Designing a minibinder against a BsuPI domain protein

The target is the intracellular proteinase inhibitor BsuPI domain-containing protein from Gemmatimonas.

Target sequence: MTTIAKLFPLIALGFAACRSATEVSSPLDISLWLSATSAAQPATIDVEVTVVNRDSRVVQTADPRSYACFPPYHVSDAFGRTVELPGRICAAIAFAPIQLAPGARVVIRDRWALDASDRDRGSLPVDAGQYRVRARVFGAEQERVSAPITVTVRR

Starting binder sequence: QKKPKPFLLAVNVKDLNKKKSEVKPSEVVYGGETYTIDRYSDKGKLTVYVYDEDGELISESKIKIDSNDEYVVVKIN

Structure prediction before any mutation:
Amino acid sequence: MTTIAKLFPLIALGFAACRSATEVSSPLDISLWLSATSAAQPATIDVEVTVVNRDSRVVQTADPRSYACFPPYHVSDAFGRTVELPGRICAAIAFAPIQLAPGARVVIRDRWALDASDRDRGSLPVDAGQYRVRARVFGAEQERVSAPITVTVRR
Amino acid sequence: QKKPKPFLLAVNVKDLNKKKSEVKPSEVVYGGETYTIDRYSDKGKLTVYVYDEDGELISESKIKIDSNDEYVVVKIN
Repeated sequence: MTTIAKLFPLIALGFAACRSATEVSSPLDISLWLSATSAAQPATIDVEVTVVNRDSRVVQTADPRSYACFPPYHVSDAFGRTVELPGRICAAIAFAPIQLAPGARVVIRDRWALDASDRDRGSLPVDAGQYRVRARVFGAEQERVSAPITVTVRR
Repeated sequence: QKKPKPFLLAVNVKDLNKKKSEVKPSEVVYGGETYTIDRYSDKGKLTVYVYDEDGELISESKIKIDSNDEYVVVKIN
């Protein structure tokens, strides 16, 4: 299931070649995949962030897989307010740098349970509505983000 | 002499704009060593101090932050 399903969507997108033409202005290609863009609660959405080094040089970036804080994606509500992800808030965190050879890729897997931090309960389901999810990768010079994907959350 | 292993430090700046810019030092562990992170913000300028286990200052970074920034990344060499 996972291997075949992931290969089919990835192969179709790659052969369409629209991603490579529009994203070439940056040395790192940051893409986001979500297992669903519409879900009724309760549900958990799988998140995959793919980073590809399109440069001819080695590129250094942070490896957020090392820590639970500052996940490789960001969620905002319909008003642009950040949805604070449960258990993902830190004052500071250290990341090992990772080096990407030319053409190398890193896939970072995570999840979103359609929830937000709550000071009393630890977490609560988010309200029904539309949310924007973006990949967010720590770079040595600046944060790198993807185009957003809208997720519709229903009760 | 003593050089830390290079790493990247993500520092939350969201709360620095609320009332008072006093932030207690944090500890992070990297490479088996504990570092103390002290930070100070004044008028959109953030200074990040990093100390090793022996209390020696190994990094001082000055970063301009905007009110919309949620975190900054500092390279520690």

Every structure and binding outcome described here is computed, not measured.

1. What happens if the binder takes three aromatic replacements: valine 11 to tryptophan, lysine 14 to phenylalanine and valine 73 to phenylalanine? Val11 grazes the target's Ala91 and Ala92, Lys14 brushes its Glu84, and Val73 rests on its Phe138. Predicted binding is greatly reduced. No reliable complex emerges, so crowding by the larger rings is only a guess.

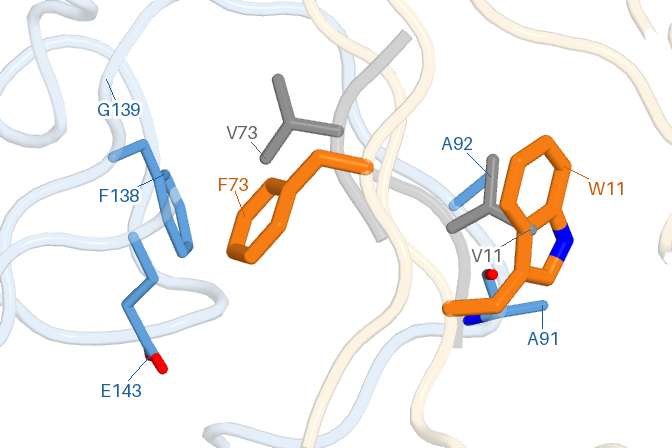
Valine 73 to phenylalanine and valine 11 to tryptophan, overlaid on the earlier pose near target Ala91, Ala92 and Phe138, with old side chains gray, new ones orange and target residues blue. Here and below, any dashes link polar atoms that lie close in one sampled model; the text follows the consensus of the predictions, so the two can differ.

2. How does the starting binder fare with leucine 9 to tyrosine and valine 28 to methionine? Leu9 lightly touches the target strand from Ala92 to Ala94, while Val28 lies firmly against it. This mutant is predicted to bind worse. Its placement is uncertain, though a short, branched valine may suit that flat surface better than a flexible methionine.

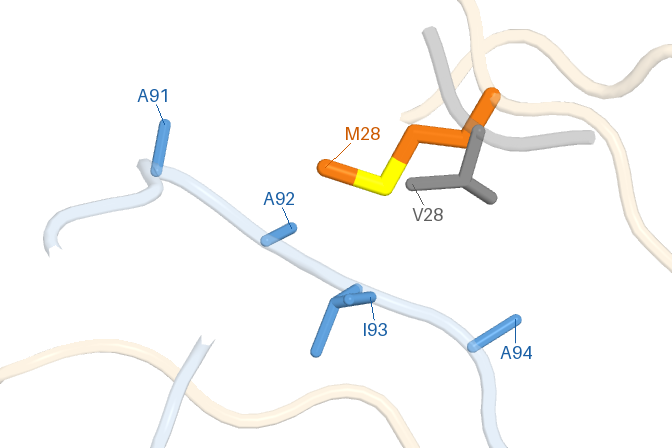
Valine 28 to methionine, overlaid on the earlier pose beside target Ala92, Ile93 and Ala94.

3. What about alanine 10 to leucine alone? Ala10, on the binder's first strand, meets the target's Phe70, Phe95 and Phe138 and makes a backbone hydrogen bond with its Ile93. The replacement is predicted to impair binding. Leucine keeps the same partners, which suggests that a methyl group already fills the space and extra bulk strains the fit.

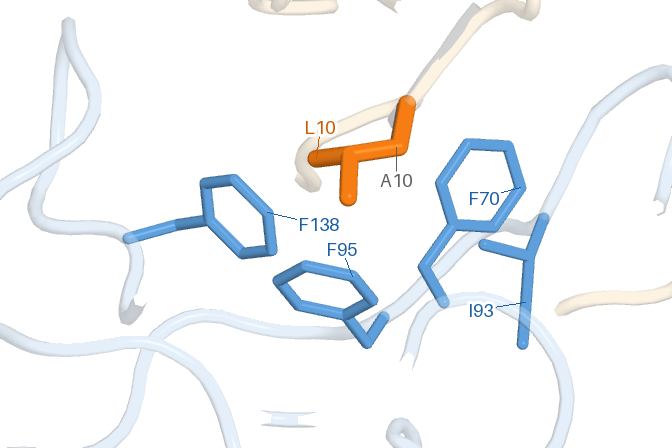
Alanine 10 to leucine among target Phe70, Ile93, Phe95 and Phe138.

4. Suppose we change leucine 8 to tyrosine, asparagine 12 to arginine and serine 26 to alanine? Leu8 touches the target's Ala62 and pairs backbones with its Phe95. Asn12 contacts target Phe70, Cys90 and Ala91, and Ser26 skims Ala91. Predicted binding is improved, and this mutant becomes the current lead. Tyr8 additionally reaches target Thr61, Pro97 and Ala140, and Ala26 settles on Ala91. Arg12 gives up Phe70 and Cys90 but meets Ile89 and forms a salt bridge with target Glu84, as the binder's Lys14 now does too. Broader packing and charge pairing may both contribute.

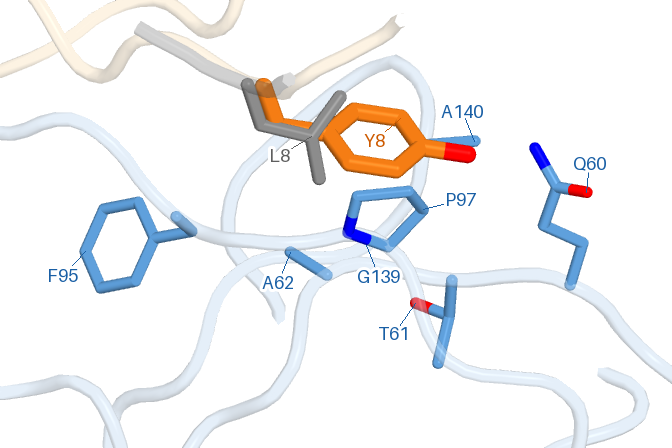
Leucine 8 to tyrosine near target Thr61, Ala62, Phe95, Pro97 and Ala140.

5. Where do tyrosine 8 to serine and glutamate 70 to lysine take us? Tyr8 covers the patch just described. The binder's loop residue Glu70 hydrogen-bonds to target Thr82 and pairs with Arg136, but lies near the like-charged Glu84. The mutant underperforms badly in silico. It has no dependable pose; losing the ring and placing a positive charge near Arg136 are both plausible causes.

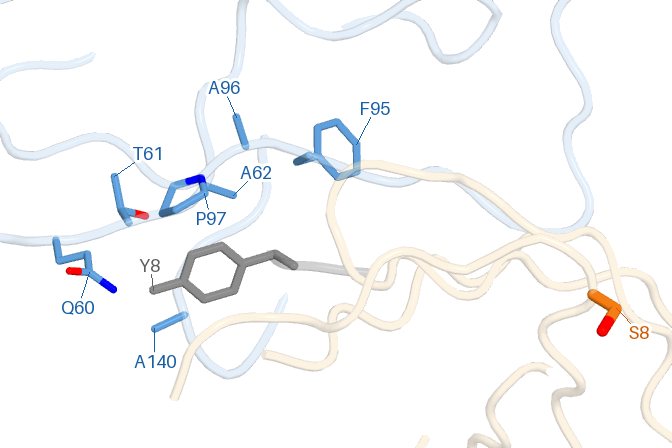
Tyrosine 8 to serine, overlaid on the earlier pose near target Thr61, Ala62 and Pro97.

6. What follows from phenylalanine 7 to methionine, tyrosine 8 to valine, isoleucine 37 to leucine and arginine 39 to valine? Beside Tyr8, Phe7 rests on the target's Ala94, while Ile37 and Arg39, on the binder's third strand, graze target Ala92 and Ala91. Predicted binding is reduced. Met7 makes only glancing contact, Val8 keeps just Ala62 and the backbone bond, Leu37 changes little and Val39 loses touch. New packing by the binder's Leu9 and Val73 apparently cannot make up for the lost rings.

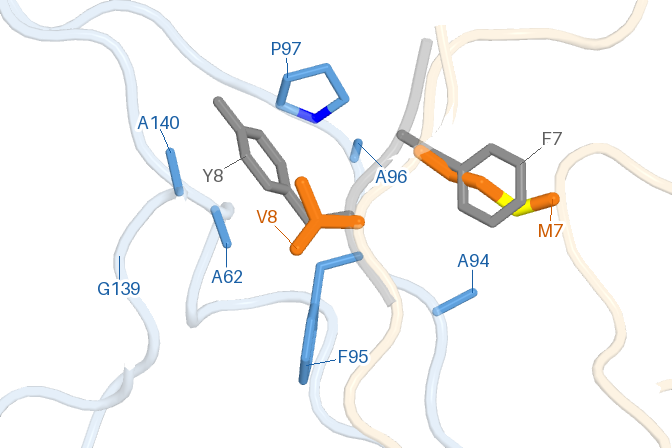
Tyrosine 8 to valine and phenylalanine 7 to methionine near target Ala62, Ala94, Phe95 and Pro97.

7. And phenylalanine 7 to leucine, tyrosine 30 to isoleucine, glutamate 70 to phenylalanine and lysine 75 to proline? Phe7 and Tyr30 share the target's Ala94, Tyr30 also covers Ala96, Glu70 engages Thr82 and Arg136, and Lys75 brushes Gln60. This mutant is predicted to bind far worse. Leu7 shifts to target Thr61 and Pro97, Ile30 loses Ala96, and Phe70 in the binder cannot form the salt bridge. Proline may also distort the binder's sixth strand, so several causes are possible.

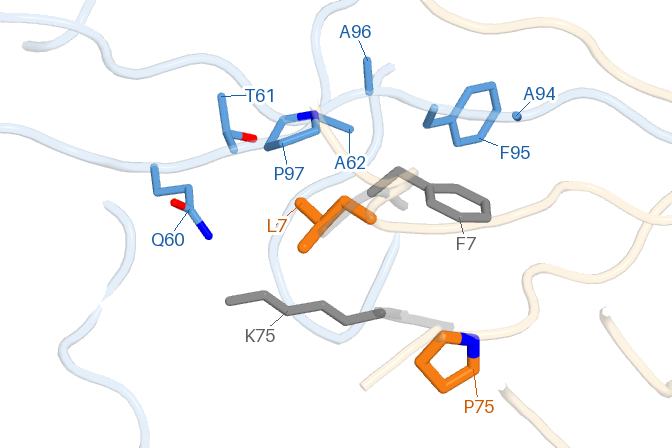
Phenylalanine 7 to leucine and lysine 75 to proline near target Gln60, Thr61, Ala94 and Pro97.

8. What do tyrosine 8 to tryptophan, alanine 10 to arginine and isoleucine 37 to methionine do? Tyr8 spans the target's Thr61, Ala62, Pro97 and Ala140, Ala10 faces its Phe95 and Phe138, and Ile37 skims its Ala92. Together they are predicted to impair binding. Met37 packs against Ala91 and Ala92, but Trp8 trades Thr61 and Ala62 for Ala96. Arg10 brings bulk and charge among the target's phenylalanines, probably an awkward fit given the leucine result.

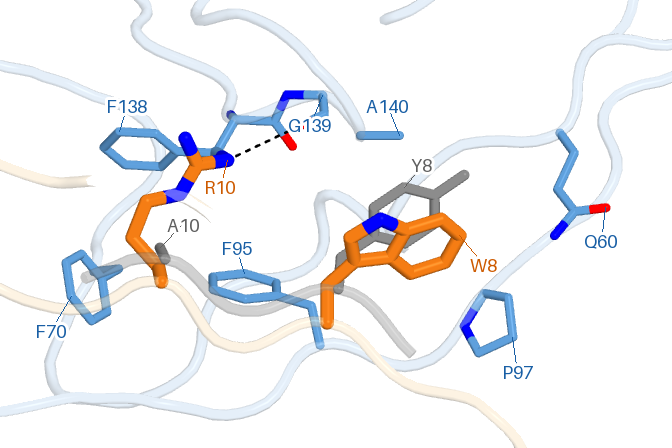
Tyrosine 8 to tryptophan and alanine 10 to arginine near target Phe70, Phe95, Pro97 and Phe138.

9. How about lysine 5 to leucine, tyrosine 8 to leucine, arginine 12 to lysine and tyrosine 30 to asparagine? Lys5 has no stable partner, the two tyrosines cover target residues including Ala94, Ala96 and Pro97, and Arg12 pairs with target Glu84. Predicted binding falls sharply. The complex cannot be modelled with confidence. Since lysine preserves the charge at 12, the missing rings are the more natural suspects.

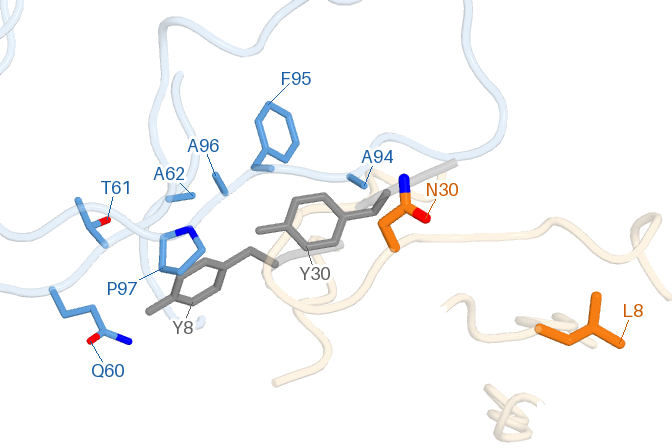
Tyrosine 8 to leucine and tyrosine 30 to asparagine, overlaid on the earlier pose near target Ala62, Ala94, Ala96 and Pro97.

10. What comes of phenylalanine 7 to proline, alanine 10 to methionine and isoleucine 37 to alanine? Phe7 lies on the target's Ala94, Ala10 against its Phe95 and Phe138, and Ile37 near its Ala92. The mutant is predicted to bind much worse. With no trustworthy pose, we can only infer that proline disturbs the pairing strand or that methionine crowds position 10.

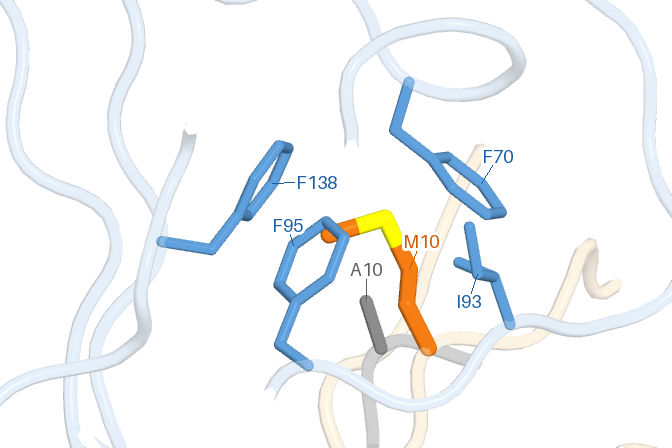
Alanine 10 to methionine with target Phe70, Ile93, Phe95 and Phe138.

11. Now, what of valine 29 to lysine, arginine 39 to tyrosine, serine 41 to alanine and lysine 75 to phenylalanine? Val29 and Ser41 make no lasting target contact, while Arg39 grazes the target's Ala91 and Lys75 its Gln60. This mutant outperforms the current lead in silico and takes its place. Lys29 brushes target Ala94, Tyr39 stays by Ala91, and Phe75 skims Gln60 and Pro97. The binder's Tyr8 gains a hydrogen bond to Gln60, while Ala26 loses its packing. That bond may help, but such light contacts single out no replacement.

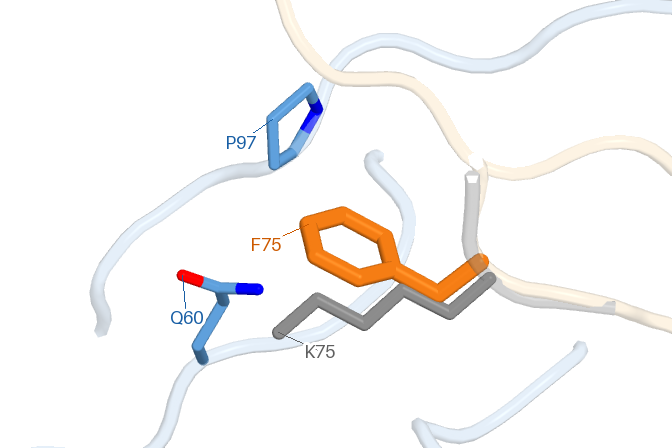
Lysine 75 to phenylalanine beside target Gln60 and Pro97.

12. What is the effect of tyrosine 8 to arginine with tyrosine 71 to leucine? Tyr8 now adds the target's Gln60 to its patch, and Tyr71 lies on target Phe70 and Phe138 and hydrogen-bonds to the backbone of Cys90. Predicted binding is severely reduced. No convincing pose is found. Arginine may suit the largely nonpolar patch poorly, and leucine offers no side-chain hydrogen bond.

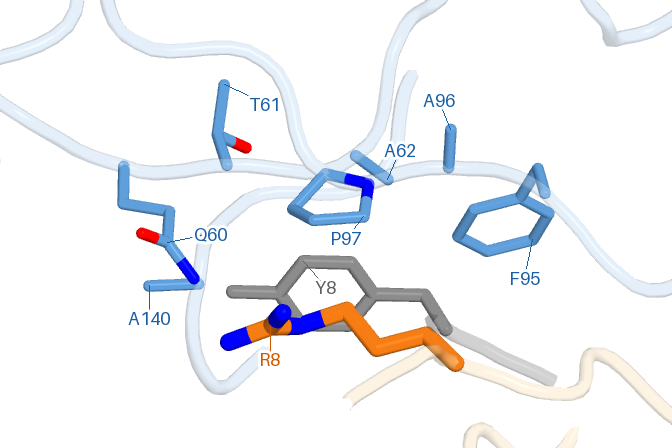
Tyrosine 8 to arginine near target Gln60, Thr61, Ala62 and Pro97.

13. What happens with aspartate 15 to glycine, serine 21 to glycine and aspartate 66 to serine? All three sit in binder loops without steady target contact. Predicted binding is essentially unchanged, and the current lead stays. The new residues also remain clear of the target, which probably explains the tolerance, and added contacts from the binder's Tyr8, Tyr39 and Tyr71 bring no evident benefit.

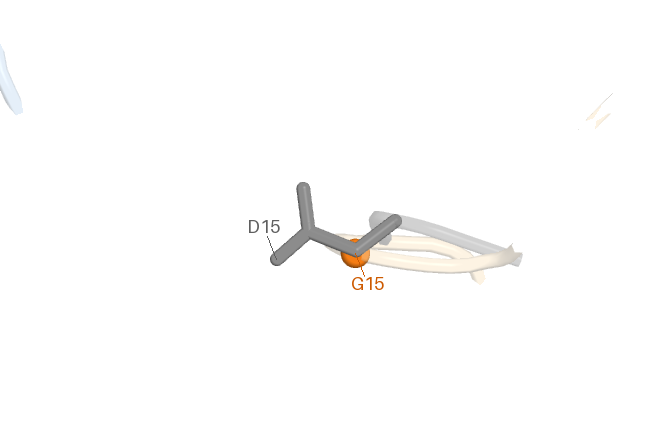
Aspartate 15 to glycine, with no target residue near enough to draw.

14. And if proline 25 to threonine accompanies aspartate 66 to serine? Neither Pro25, on the binder's second strand, nor Asp66 has a steady target partner. The pair is predicted to improve binding and is carried forward. Neither new residue engages the target, but the binder's Glu70 regains its hydrogen bond to target Thr82 and no longer sits close to Glu84. Threonine may make a more regular strand, though direct contacts do not explain the gain.

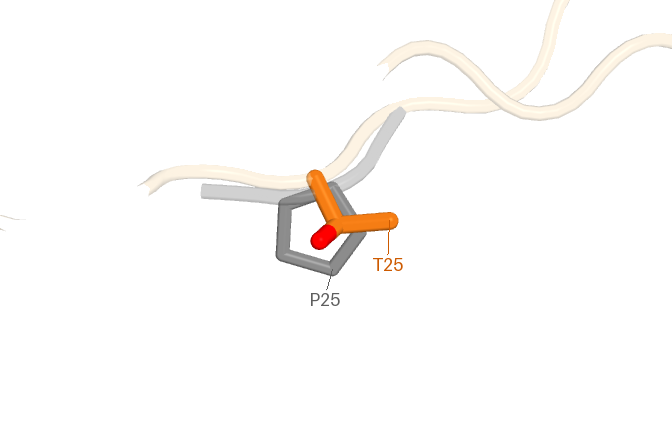
Proline 25 to threonine, with no target residue within drawing range.

15. What does tyrosine 8 to leucine do by itself? Tyr8 hydrogen-bonds to the target's Gln60 and packs against its Thr61, Ala62, Phe95 and Pro97. The mutant underperforms in silico. Leucine keeps Ala62, Pro97 and the backbone bond to Phe95, but loses the rest. This isolates tyrosine's advantage, which likely comes from combining a broad ring with a polar tip.

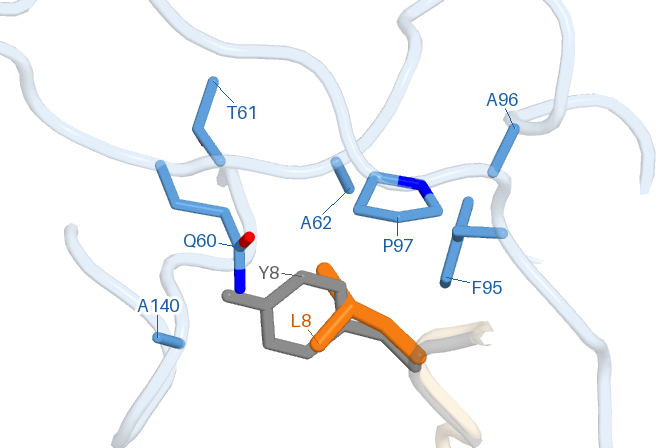
Tyrosine 8 to leucine near target Gln60, Thr61, Ala62, Phe95 and Pro97.

16. How does its neighbour respond to phenylalanine 7 to glutamine? Phe7 packs against the target's Ala94. The replacement is predicted to impair binding. Gln7 leaves Ala94 to hydrogen-bond with target Gln60 and touch Pro97, while the binder's Leu9 takes up packing on Ala94. The new polar bond seems not to repay the loss of the ring.

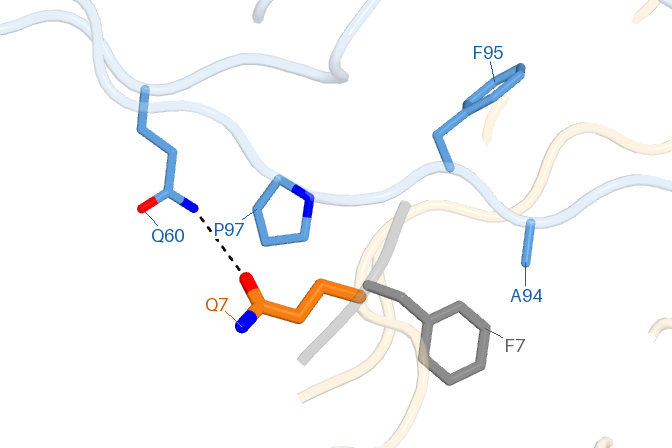
Phenylalanine 7 to glutamine near target Gln60, Ala94 and Pro97.

17. What should we expect from tyrosine 8 to methionine, valine 11 to alanine, glutamate 70 to aspartate and phenylalanine 75 to leucine? Tyr8 and Glu70 hydrogen-bond to the target's Gln60 and Thr82 respectively, Val11 grazes its Ala91 and Ala92, and Phe75 brushes its Gln60 and Pro97. Predicted binding is greatly reduced. Met8 still packs widely but loses Pro97 and the Gln60 bond. Asp70 keeps the salt bridge to target Arg136 but misses Thr82, and Ala11 and Leu75 touch only lightly. The lost hydrogen bonds may matter, though the blame cannot be divided.

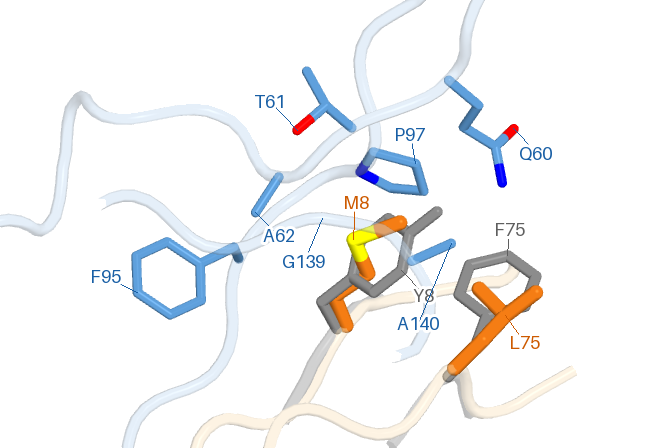
Tyrosine 8 to methionine and phenylalanine 75 to leucine near target Gln60, Ala62, Pro97 and Ala140.

18. What about tyrosine 71 to glutamine? Tyr71, on the binder's sixth strand, rests on the target's Phe70 and Phe138. This mutant is predicted to bind better and becomes the current lead. Gln71 keeps both contacts and hydrogen-bonds to target Arg136 and Glu143, probably because its amide can both accept and donate. The binder's Val73 also gains packing on target Glu141 and Gln142, and Arg12 on target Phe70.

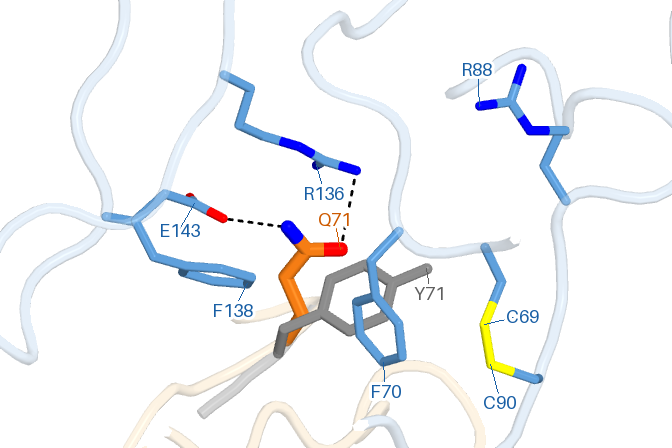
Tyrosine 71 to glutamine among target Phe70, Arg136, Phe138 and Glu143.

The best design overall is mutant 18, which combines the replacements from mutants 4, 11, 14 and 18. Its modelled interface is confident, and it is predicted to bind far better than the starting binder.

Final binder sequence: QKKPKPFYLAVRVKDLNKKKSEVKTAEVKYGGETYTIDYYADKGKLTVYVYDEDGELISESKIKISSNDEQVVVFIN

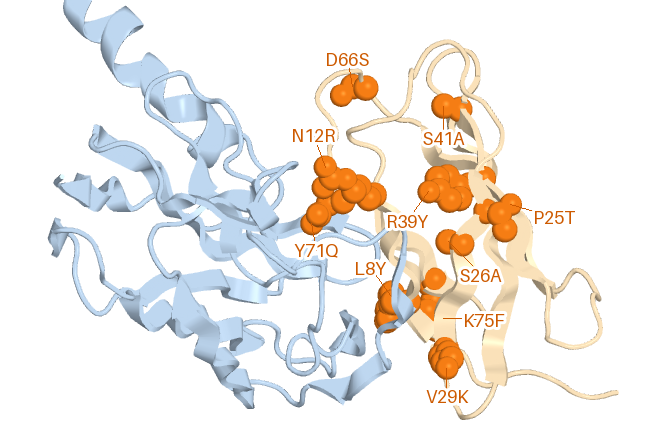
The whole final complex, with the target pale blue, the binder pale orange and side chains that differ from the start as orange spheres.

What, then, does this target want? The predictions favor a binder strand whose positions 8, 10 and 12 pair backbones with the target's Phe95, Ile93 and Ala91. Along that strand they favor phenylalanine at 7 over Ala94, tyrosine at 8 reaching Gln60 and Pro97, and a small alanine at 10 against the target's phenylalanines. At 71 they favor glutamine, which packs while bonding to target Arg136 and Glu143.

Other preferences rest on combined replacements and are less certain: Arg12 and Lys14 facing the target's Glu84, Glu70 linking its Thr82 and Arg136, Val28 and Tyr30 covering its Ala92 to Ala96 stretch, and Val73 and Phe75 by its Glu141. The predictions argue against enlarging position 10 or giving up the rings at 7 and 8, and more tentatively against adding proline to contact strands or removing the negative charge at 70.